The target was a Tyr recombinase domain-containing protein.

Target sequence: MKLRRPKTSGEVDRRSVVNPAQARELLVALTYCGRTRGPMLAAMFACMYFSGLRPAEAAGLREKDCHLPSSGWGLLTLEKTRPQSGKRFTDSGEGFDERGLKHRAEGTTRIVPIPPELVTILRTHLETYGTAKDGRLFRTRTGGVISASAYAKIWKEARTYALTPEQVASPLAARPYDLRHAAVSLWLNAGVHAPEAAERAGHGIDVMLRVYAKCIDGQCEIANQRIEVALVS

Starting nanobody, numbered sequentially: QWQLVESGGGLVQAGGSLRLSCTASGFTISTYYVGWYRQTAGNEREWVAFIFANGRIIYADSVKGRFTISRDNAKNTVYLQMNSLKPEDTAVYYCAAGRRIFFLGFHWGQGTPVTVSS

Predicted starting complex, target first:
């Protein structure tokens, strides 16, 4: 009998995933998009890449959500709309529904560690642009919320500046959401365990395992090496 | 000790040409994001031409086809060849180089004035 690999729908298209150098080129390109909007929004896209935020989470980020020390890692505290994947309750009472893939934690917060590079970017953003009246980092000229169509348009322009024509025509970072996929893929390839990656991303663990299956499958040799070391101690 | 020194500015008649030079010392420009910017009186500094770290070049729409940015790594120098100059190109031109997103630690030259007479 021959076993077949299960079909996986919704899996990340690996052709869409940028490496860190490509991501940084795109983030620089944003500073040349529009007169003032691109430069101001560049930190918003940096949040998607360096901290794995959803585009809507990045767009709504407030100063009070940010812990930005002068050195080292910082934190983002996000208001949640669904349970964190890191809870280990095998609660038999937990209903689910088709919304499970898109459910957000309700009534709790999600803590996202952010690297020093993003801390510096956000501190510079706050110094340069301040916030809207309600504390949001990113806003329209009149202080309103940046729409998905507006920041998607800016992203499309940035791609034409940072990428070759062939790359522009490809899936490579085609949508702002692809920066979040690149972040999670990077974490898993760096050896972050799937439960921790799921907590940072605000995914359910089932979503993490399904969507990023190939990143996880590719770690078998590293796991064997770790087991060998542990068996000798 | 990191410096950028611009040269080549001056007075030129409309339709004429100038070549601006910017020489770096204290760092190697070949791995930097480098660009030329300009500023007219009472206005914000605006980008003109930019070289990405991967070598890709972009131009502002107002100068496409007339200006050419280039880099000579052996001389640690970036150039802006400005042809078919218009009075609207009159500005102080600045060279700038940076290694990181948002030009954190961005180095600026002092500027070289260009005047295009009609």
């Amino acid at each position: 009998m021959k076993l077949r690999r299960p079909k996986t729908s919704g899996e990340v298209d690996r052709r869409s995933v940028v490496n860190p150098a490509q991501a940084r080129e795109l983030l620089v390109a944003l500073t040349y998009c529009g007169r003032t909007r691109g430069p101001m929004l560049a930190a918003m896209f940096a949040c998607m890449y360096f901290s794995g935020l959803r585009p809507a989470e990045a767009a709504g980020l407030r100063e009070k959500d940010c812990h930005l020390p002068s050195s080292g890692w910082g934190l983002l505290t996000l208001e949640k709309t669904r349970p964190q994947s890191g809870k280990r309750f095998t609660d038999s009472g937990e209903g689910f529904d088709e919304r499970g893939l898109k459910h957000r934690a309700e009534g709790t917060t999600r803590i996202v560690p952010i690297p020093p590079e993003l801390v510096t970017i956000l501190r510079t953003h706050l110094e340069t642009y301040g916030t809207a009246k309600d504390g949001r980092l990113f806003r329209t000229r009149t202080g309103g919320v940046i729409s998905a169509s507006a920041y998607a348009k800016i992203w499309k322009e940035a791609r034409t500046y940072a990428l070759t024509p062939e790359q522009v025509a490809s899936p490579l970072a085609a949508r702002p959401y692809d920066l979040r996929h690149a972040a999670v893929s990077l974490w898993l390839n760096a050896g972050v365990h799937a439960p921790e990656a799921a907590e940072r991303a605000g995914h359910g663990i089932d979503v993490m395992l399904r969507v990023y299956a190939k990143c996880i499958d590719g770690q078998c040799e590293i796991a064997n090496q770790r087991i060998e070391v542990a068996l000798v101690s | 000790q990191w410096q950028l020194v611009e040269s080549g500015g001056g007075l030129v008649q409309a339709g004429g040409s100038l070549r601006l030079s910017c020489t770096a010392s204290g760092f190697t420009i070949s791995t930097y994001y480098v660009g030329w910017y300009r500023q007219t009186a009472g206005n914000e500094r605006e980008w003109v031409a930019f070289i990405f770290a991967n070598g890709r070049i972009i131009y502002a729409d107002s100068v496409k086809g007339r200006f050419t940015i280039s880099r000579d790594n052996a001389k640690n120098t970036v150039y802006l060849q400005m042809n078919s100059l218009k009075p609207e190109d009159t500005a102080v031109y600045y060279c700038a180089a940076g290694r990181r997103i948002f030009f954190l630690g961005f180095h600026w030259g002092q500027g070289t004035p260009v005047t295009v007479s009609s």

All structures here were modeled, and every verdict on binding is a prediction from those models, not a measurement.

## Mutant 1: A53K

A53, in the binder's CDR2, only grazed E25 on a target helix. With lysine there, the mutant ranked higher and became the baseline. K53 also made only marginal contact with E25, while binder I101 gained target V28 and binder F52 lost target A162. A positive charge near the glutamate may have helped, although no salt bridge appeared in this model.

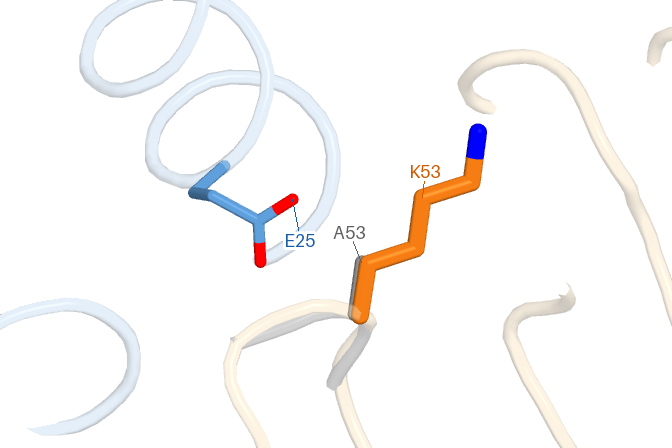
A53K beside target E25, with the old side chain in gray, the new one in orange and the target in blue. These views use one predicted model apiece and draw its polar contacts as dashes; a bond that most other predictions lack is treated as absent in the text.

## Mutant 2: K53Y

The new lysine, still at the fringe of target E25, was exchanged for tyrosine. Predicted affinity decreased sharply, so K53 stayed. The binder could not be placed reliably, leaving no contacts to interpret. Perhaps a rigid ring did not fit where a small or flexible side chain had.

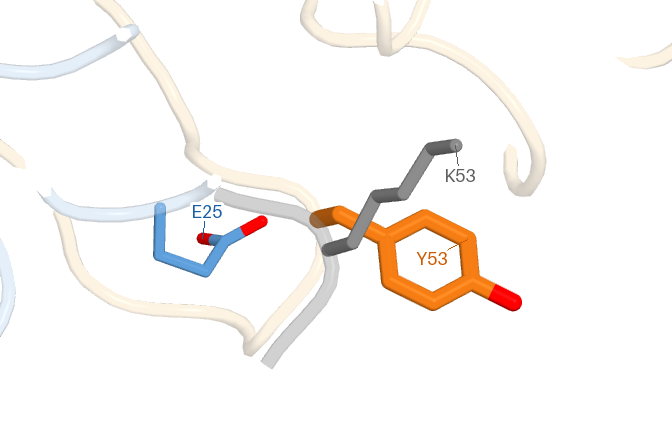
K53Y, shown with target E25.

## Mutant 3: F52R

Arginine replaced F52, a CDR2 residue that lay against target E25, V28 and A29. By the model, this mutant was far less likely to bind, and it was dropped. No convincing complex emerged. Despite the nearby glutamate, this stretch of helix offered largely nonpolar contacts, which probably suited a phenyl ring better than a charged group.

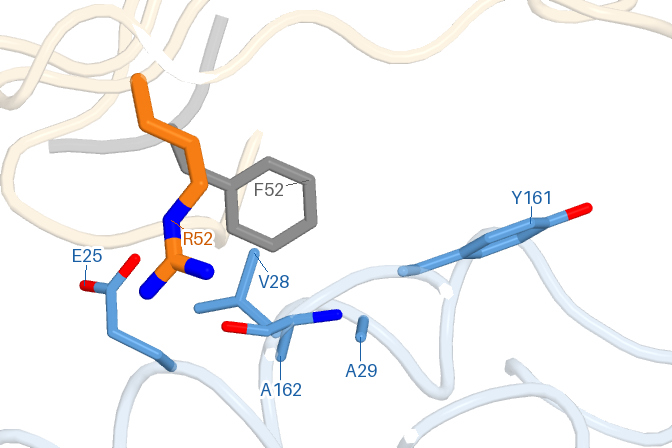
F52R laid onto the baseline pose, with target E25, V28, A29, Y161 and A162.

## Mutant 4: F50V

F50 in CDR2, which touched target V28 and Y32, was trimmed to valine. Predicted affinity increased, and the substitution was carried forward. V50 kept the Y32 contact, and the binder's framework became more involved: Y37 met target Y32, while W47 hydrogen-bonded to the Y32 backbone and touched target Y161. The smaller side chain probably let these neighbors close around Y32.

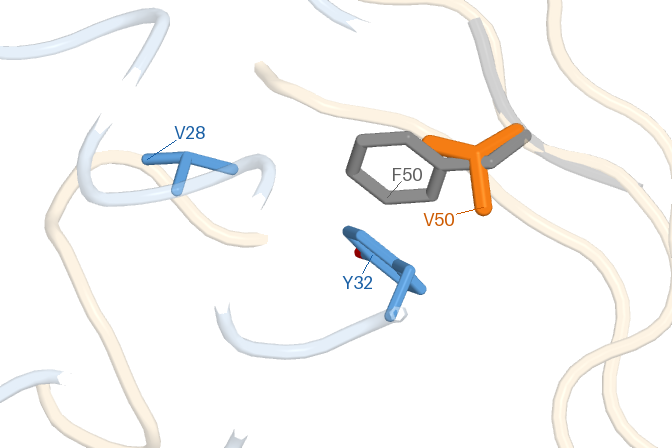
F50V, with target V28 and Y32.

## Mutant 5: N54S

Serine was substituted for N54 in CDR2, which rested against target E25 and hydrogen-bonded to the backbone of target A162. The result ranked higher and took over as the baseline. S54 formed a hydrogen bond to E25 in place of those contacts, suggesting that a short side chain with a hydroxyl fitted well beside the carboxylate.

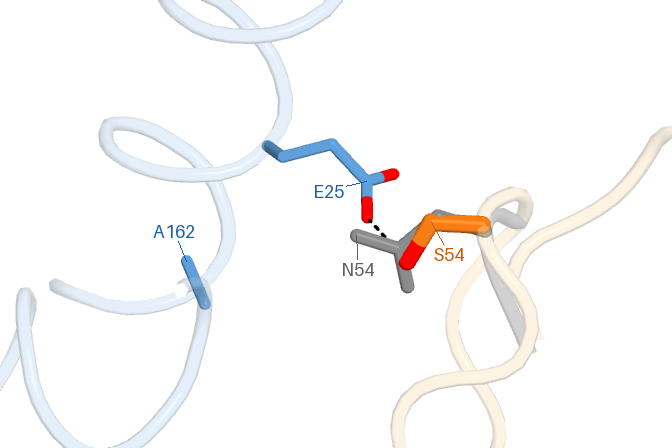
N54S, with target E25 and A162.

## Mutant 6: I58T

I58 in CDR2 contacted two target tyrosines, Y32 and Y161. Changing it to threonine made binding less likely in the model, and isoleucine was retained. T58 touched and hydrogen-bonded to Y161 but no longer reached Y32. Nearby contacts rearranged, with binder F52 and S54 engaging Y161 and binder Y33 and S54 losing their hydrogen bonds to target E25. The new polar contacts apparently could not replace a hydrophobic bridge between the two rings.

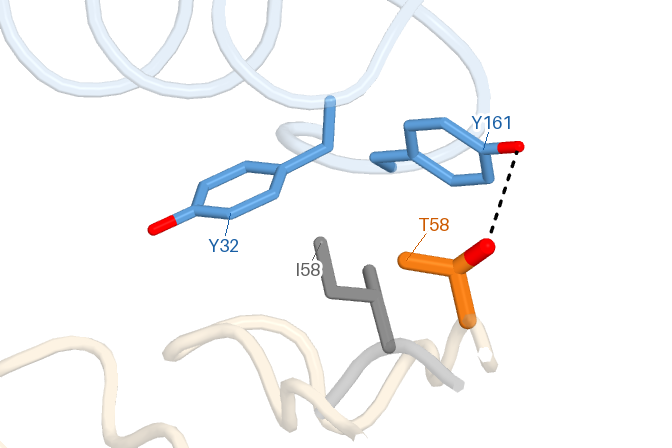
I58T, with target Y32 and Y161.

## Mutant 7: F103L

F103 in CDR3, which had no consistent contact with the target, became leucine. The ranking was essentially unchanged, and the baseline stood. L103 found no lasting partner either, although binder R56 lost its contact with target A162. This side chain probably contributed little to the interface.

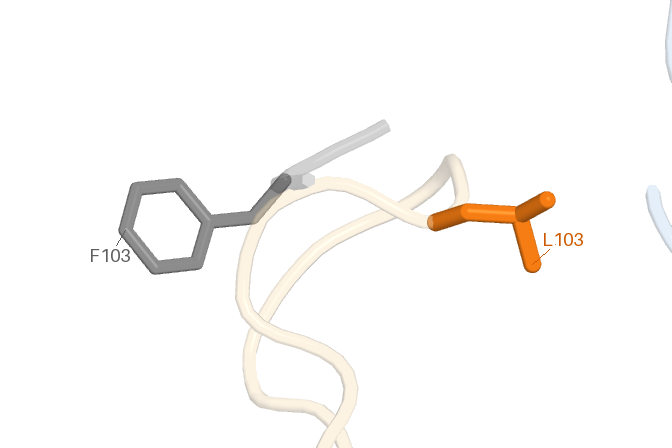
F103L, with the old binder laid onto the new pose and no target residue near enough to draw.

## Mutant 8: S54R

Binder S54, hydrogen-bonded to target E25, was replaced with arginine. This mutant ranked lower, so serine remained. R54 did lie against E25 and form a salt bridge with it, while binder R56 lost target A162. Since serine had also outranked asparagine, small size seemed to matter more here than complementary charge.

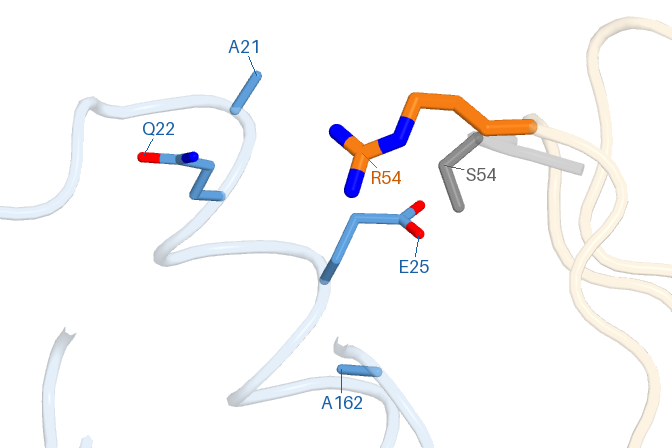
S54R, with target A21, Q22, E25 and A162.

## Mutant 9: F52V

In the current baseline, binder F52 touched target E25, V28, A29, Y32 and A162. Substituting valine caused a large decrease in predicted affinity, and the change was discarded. The model gave no dependable placement. Valine preserved the nonpolar character but was probably too short to span this patch.

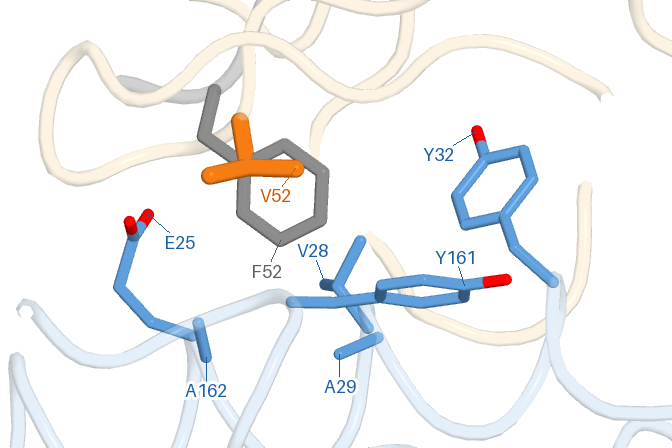
F52V overlaid on the baseline pose, with target E25, V28, A29, Y32, Y161 and A162.

## Mutant 10: F52I

Isoleucine, one carbon larger than valine, was next put in place of binder F52, facing the same target patch. It ranked far lower than the baseline, which kept its phenylalanine. Again the binding mode was uncertain. Hydrophobicity alone seemed insufficient, perhaps because a branched chain could not reproduce the ring's flat face and reach.

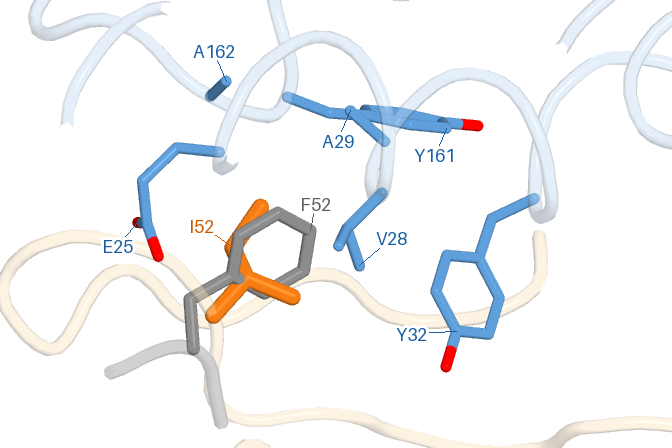
F52I overlaid on the baseline pose, with target E25, V28, A29, Y32, Y161 and A162.

## Mutant 11: F102T

Threonine replaced F102 in CDR3, which sat against target A42, A43, I121 and T124. Predicted affinity held about level, and the substitution was not adopted. T102 kept only I121, but neighboring binder F103 picked up target T31. That contact may have offset the loss of the ring.

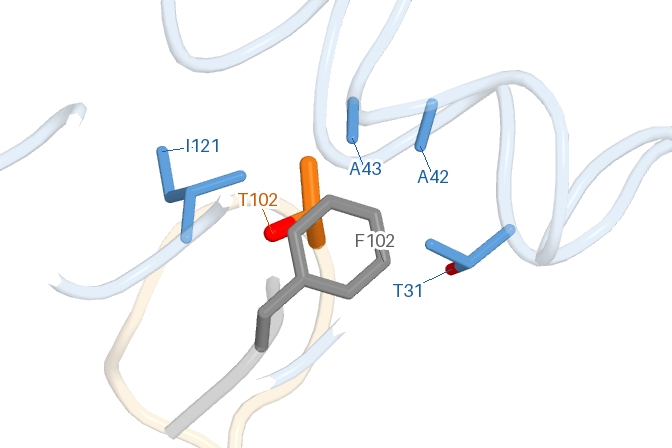
F102T, with the old binder laid onto the new pose, near target T31, A42, A43 and I121.

## Mutant 12: Y33L

Y33 in CDR1 hydrogen-bonded to target E25 and leaned on both E25 and V28. With leucine in its place, the nanobody was more likely to bind, by the model, and this became the baseline. L33 contacted target V28 and Y32. Binder K53 now formed a salt bridge with E25 as binder S54 lost its hydrogen bond there, and binder F52 traded E25 and V28 for target Y161. Leucine probably suited the nonpolar helix face while leaving the glutamate free for the lysine.

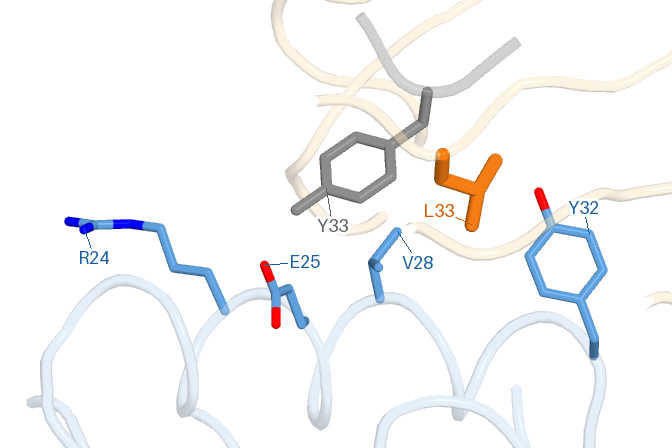
Y33L, with target R24, E25, V28 and Y32.

## Mutant 13: F52W

Binder F52, now against target A29, Y32 and Y161, was enlarged to tryptophan. Predicted affinity decreased steeply, and the mutant was set aside. W52 kept those partners and added target E25 and A162. However, binder L33 lost Y32, and binder S54 lost both its hydrogen bond to the Y161 backbone and its contact with target L163. The larger ring may have made room for itself by displacing its neighbors.

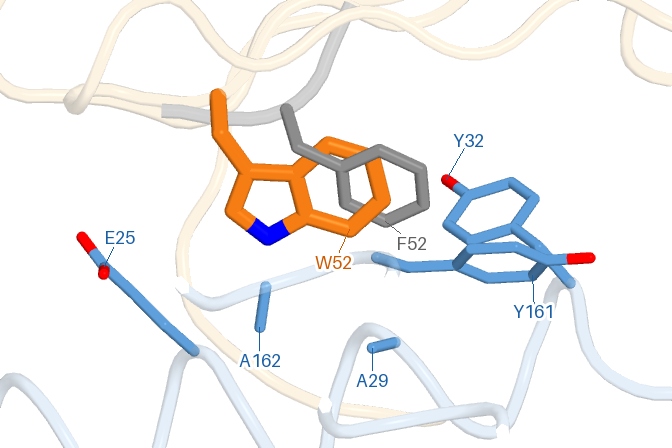
F52W, with target E25, A29, Y32, Y161 and A162.

## Mutant 14: R100D

R100 in CDR3 formed a salt bridge with target E117, and substituting aspartate reversed its charge. The mutant ranked about the same, leaving arginine in the baseline. D100 sat close to the like-charged E117, so the contacts did not explain the result. Solvent may have screened the charges.

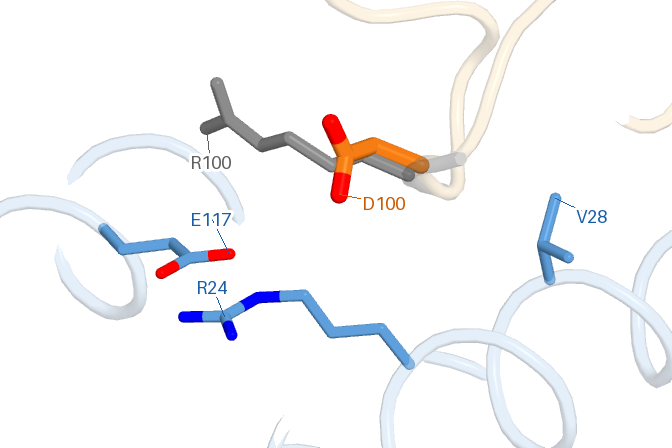
R100D, with target R24, V28 and E117.

## Mutant 15: F102N

Binder F102, by now resting on target I121, T124, H125 and Y129, was changed to asparagine. The model made this mutant less likely to bind, so F102 stayed. N102 touched target P39 and hydrogen-bonded to its backbone, with another backbone hydrogen bond involving target T31. In CDR2, K53 lost its salt bridge and S54 lost target Y161 and L163. Threonine had been tolerated in an earlier baseline, so the cost may have come from this wider rearrangement more than from losing the ring.

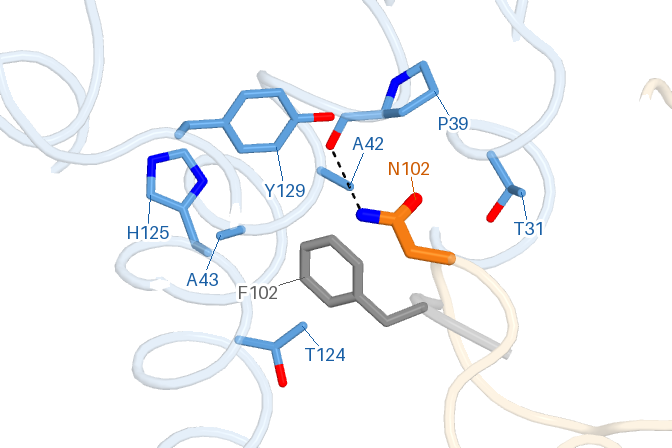
F102N, with target T31, P39, A42, A43, T124, H125 and Y129.

## Mutant 16: F106L

Leucine replaced F106, a CDR3 residue in contact with target V28. This mutant ranked far lower and was not kept. L106 merely brushed target Y32. Binder L33 also lost V28, and the K53 salt bridge to target E25 disappeared, though CDR3 gained contacts with target A42 and T124. The phenyl ring probably helped seat the binder around V28.

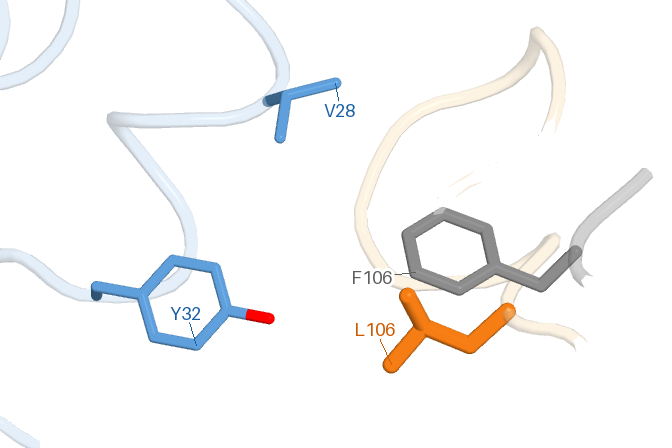
F106L, with target V28 and Y32.

## The final design

The best design carried Y33L, F50V, A53K and N54S. It ranked far higher than the start, and its interface was predicted with confidence.

Final sequence: QWQLVESGGGLVQAGGSLRLSCTASGFTISTYLVGWYRQTAGNEREWVAVIFKSGRIIYADSVKGRFTISRDNAKNTVYLQMNSLKPEDTAVYYCAAGRRIFFLGFHWGQGTPVTVSS

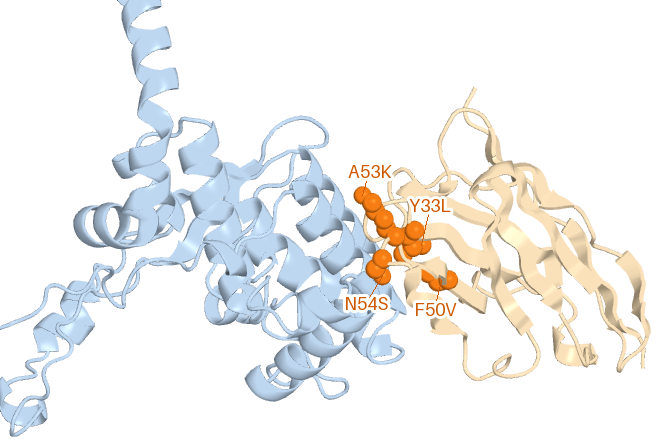
The final complex, with the target in pale blue, the binder in pale orange and the side chains changed by Y33L, F50V, A53K and N54S as orange spheres.

## What this target wants

The predictions favored a closely fitted hydrophobic surface over target V28, A29, Y32 and Y161. On the binder, that meant phenylalanine at 52 and 106, isoleucine at 58, and compact aliphatic residues at 33 and 50, with framework Y37 and W47 helping to surround Y32. Beside this core, they favored lysine at 53 to pair with target E25, and a small serine at 54 to reach the Y161 backbone.

Binder I101, F102 and L104 covered a second patch around target T120 and I121. Position 102 accepted threonine but fared worse with asparagine, while the substitutions at 100 and 103 made little difference.

The predictions argued most strongly against replacing F52 with a charged, aliphatic or larger residue, putting tyrosine at 53, or reducing F106 to leucine. They also disfavored arginine at 54 and threonine at 58, where a new salt bridge or hydrogen bond did not appear to compensate for a poorer fit.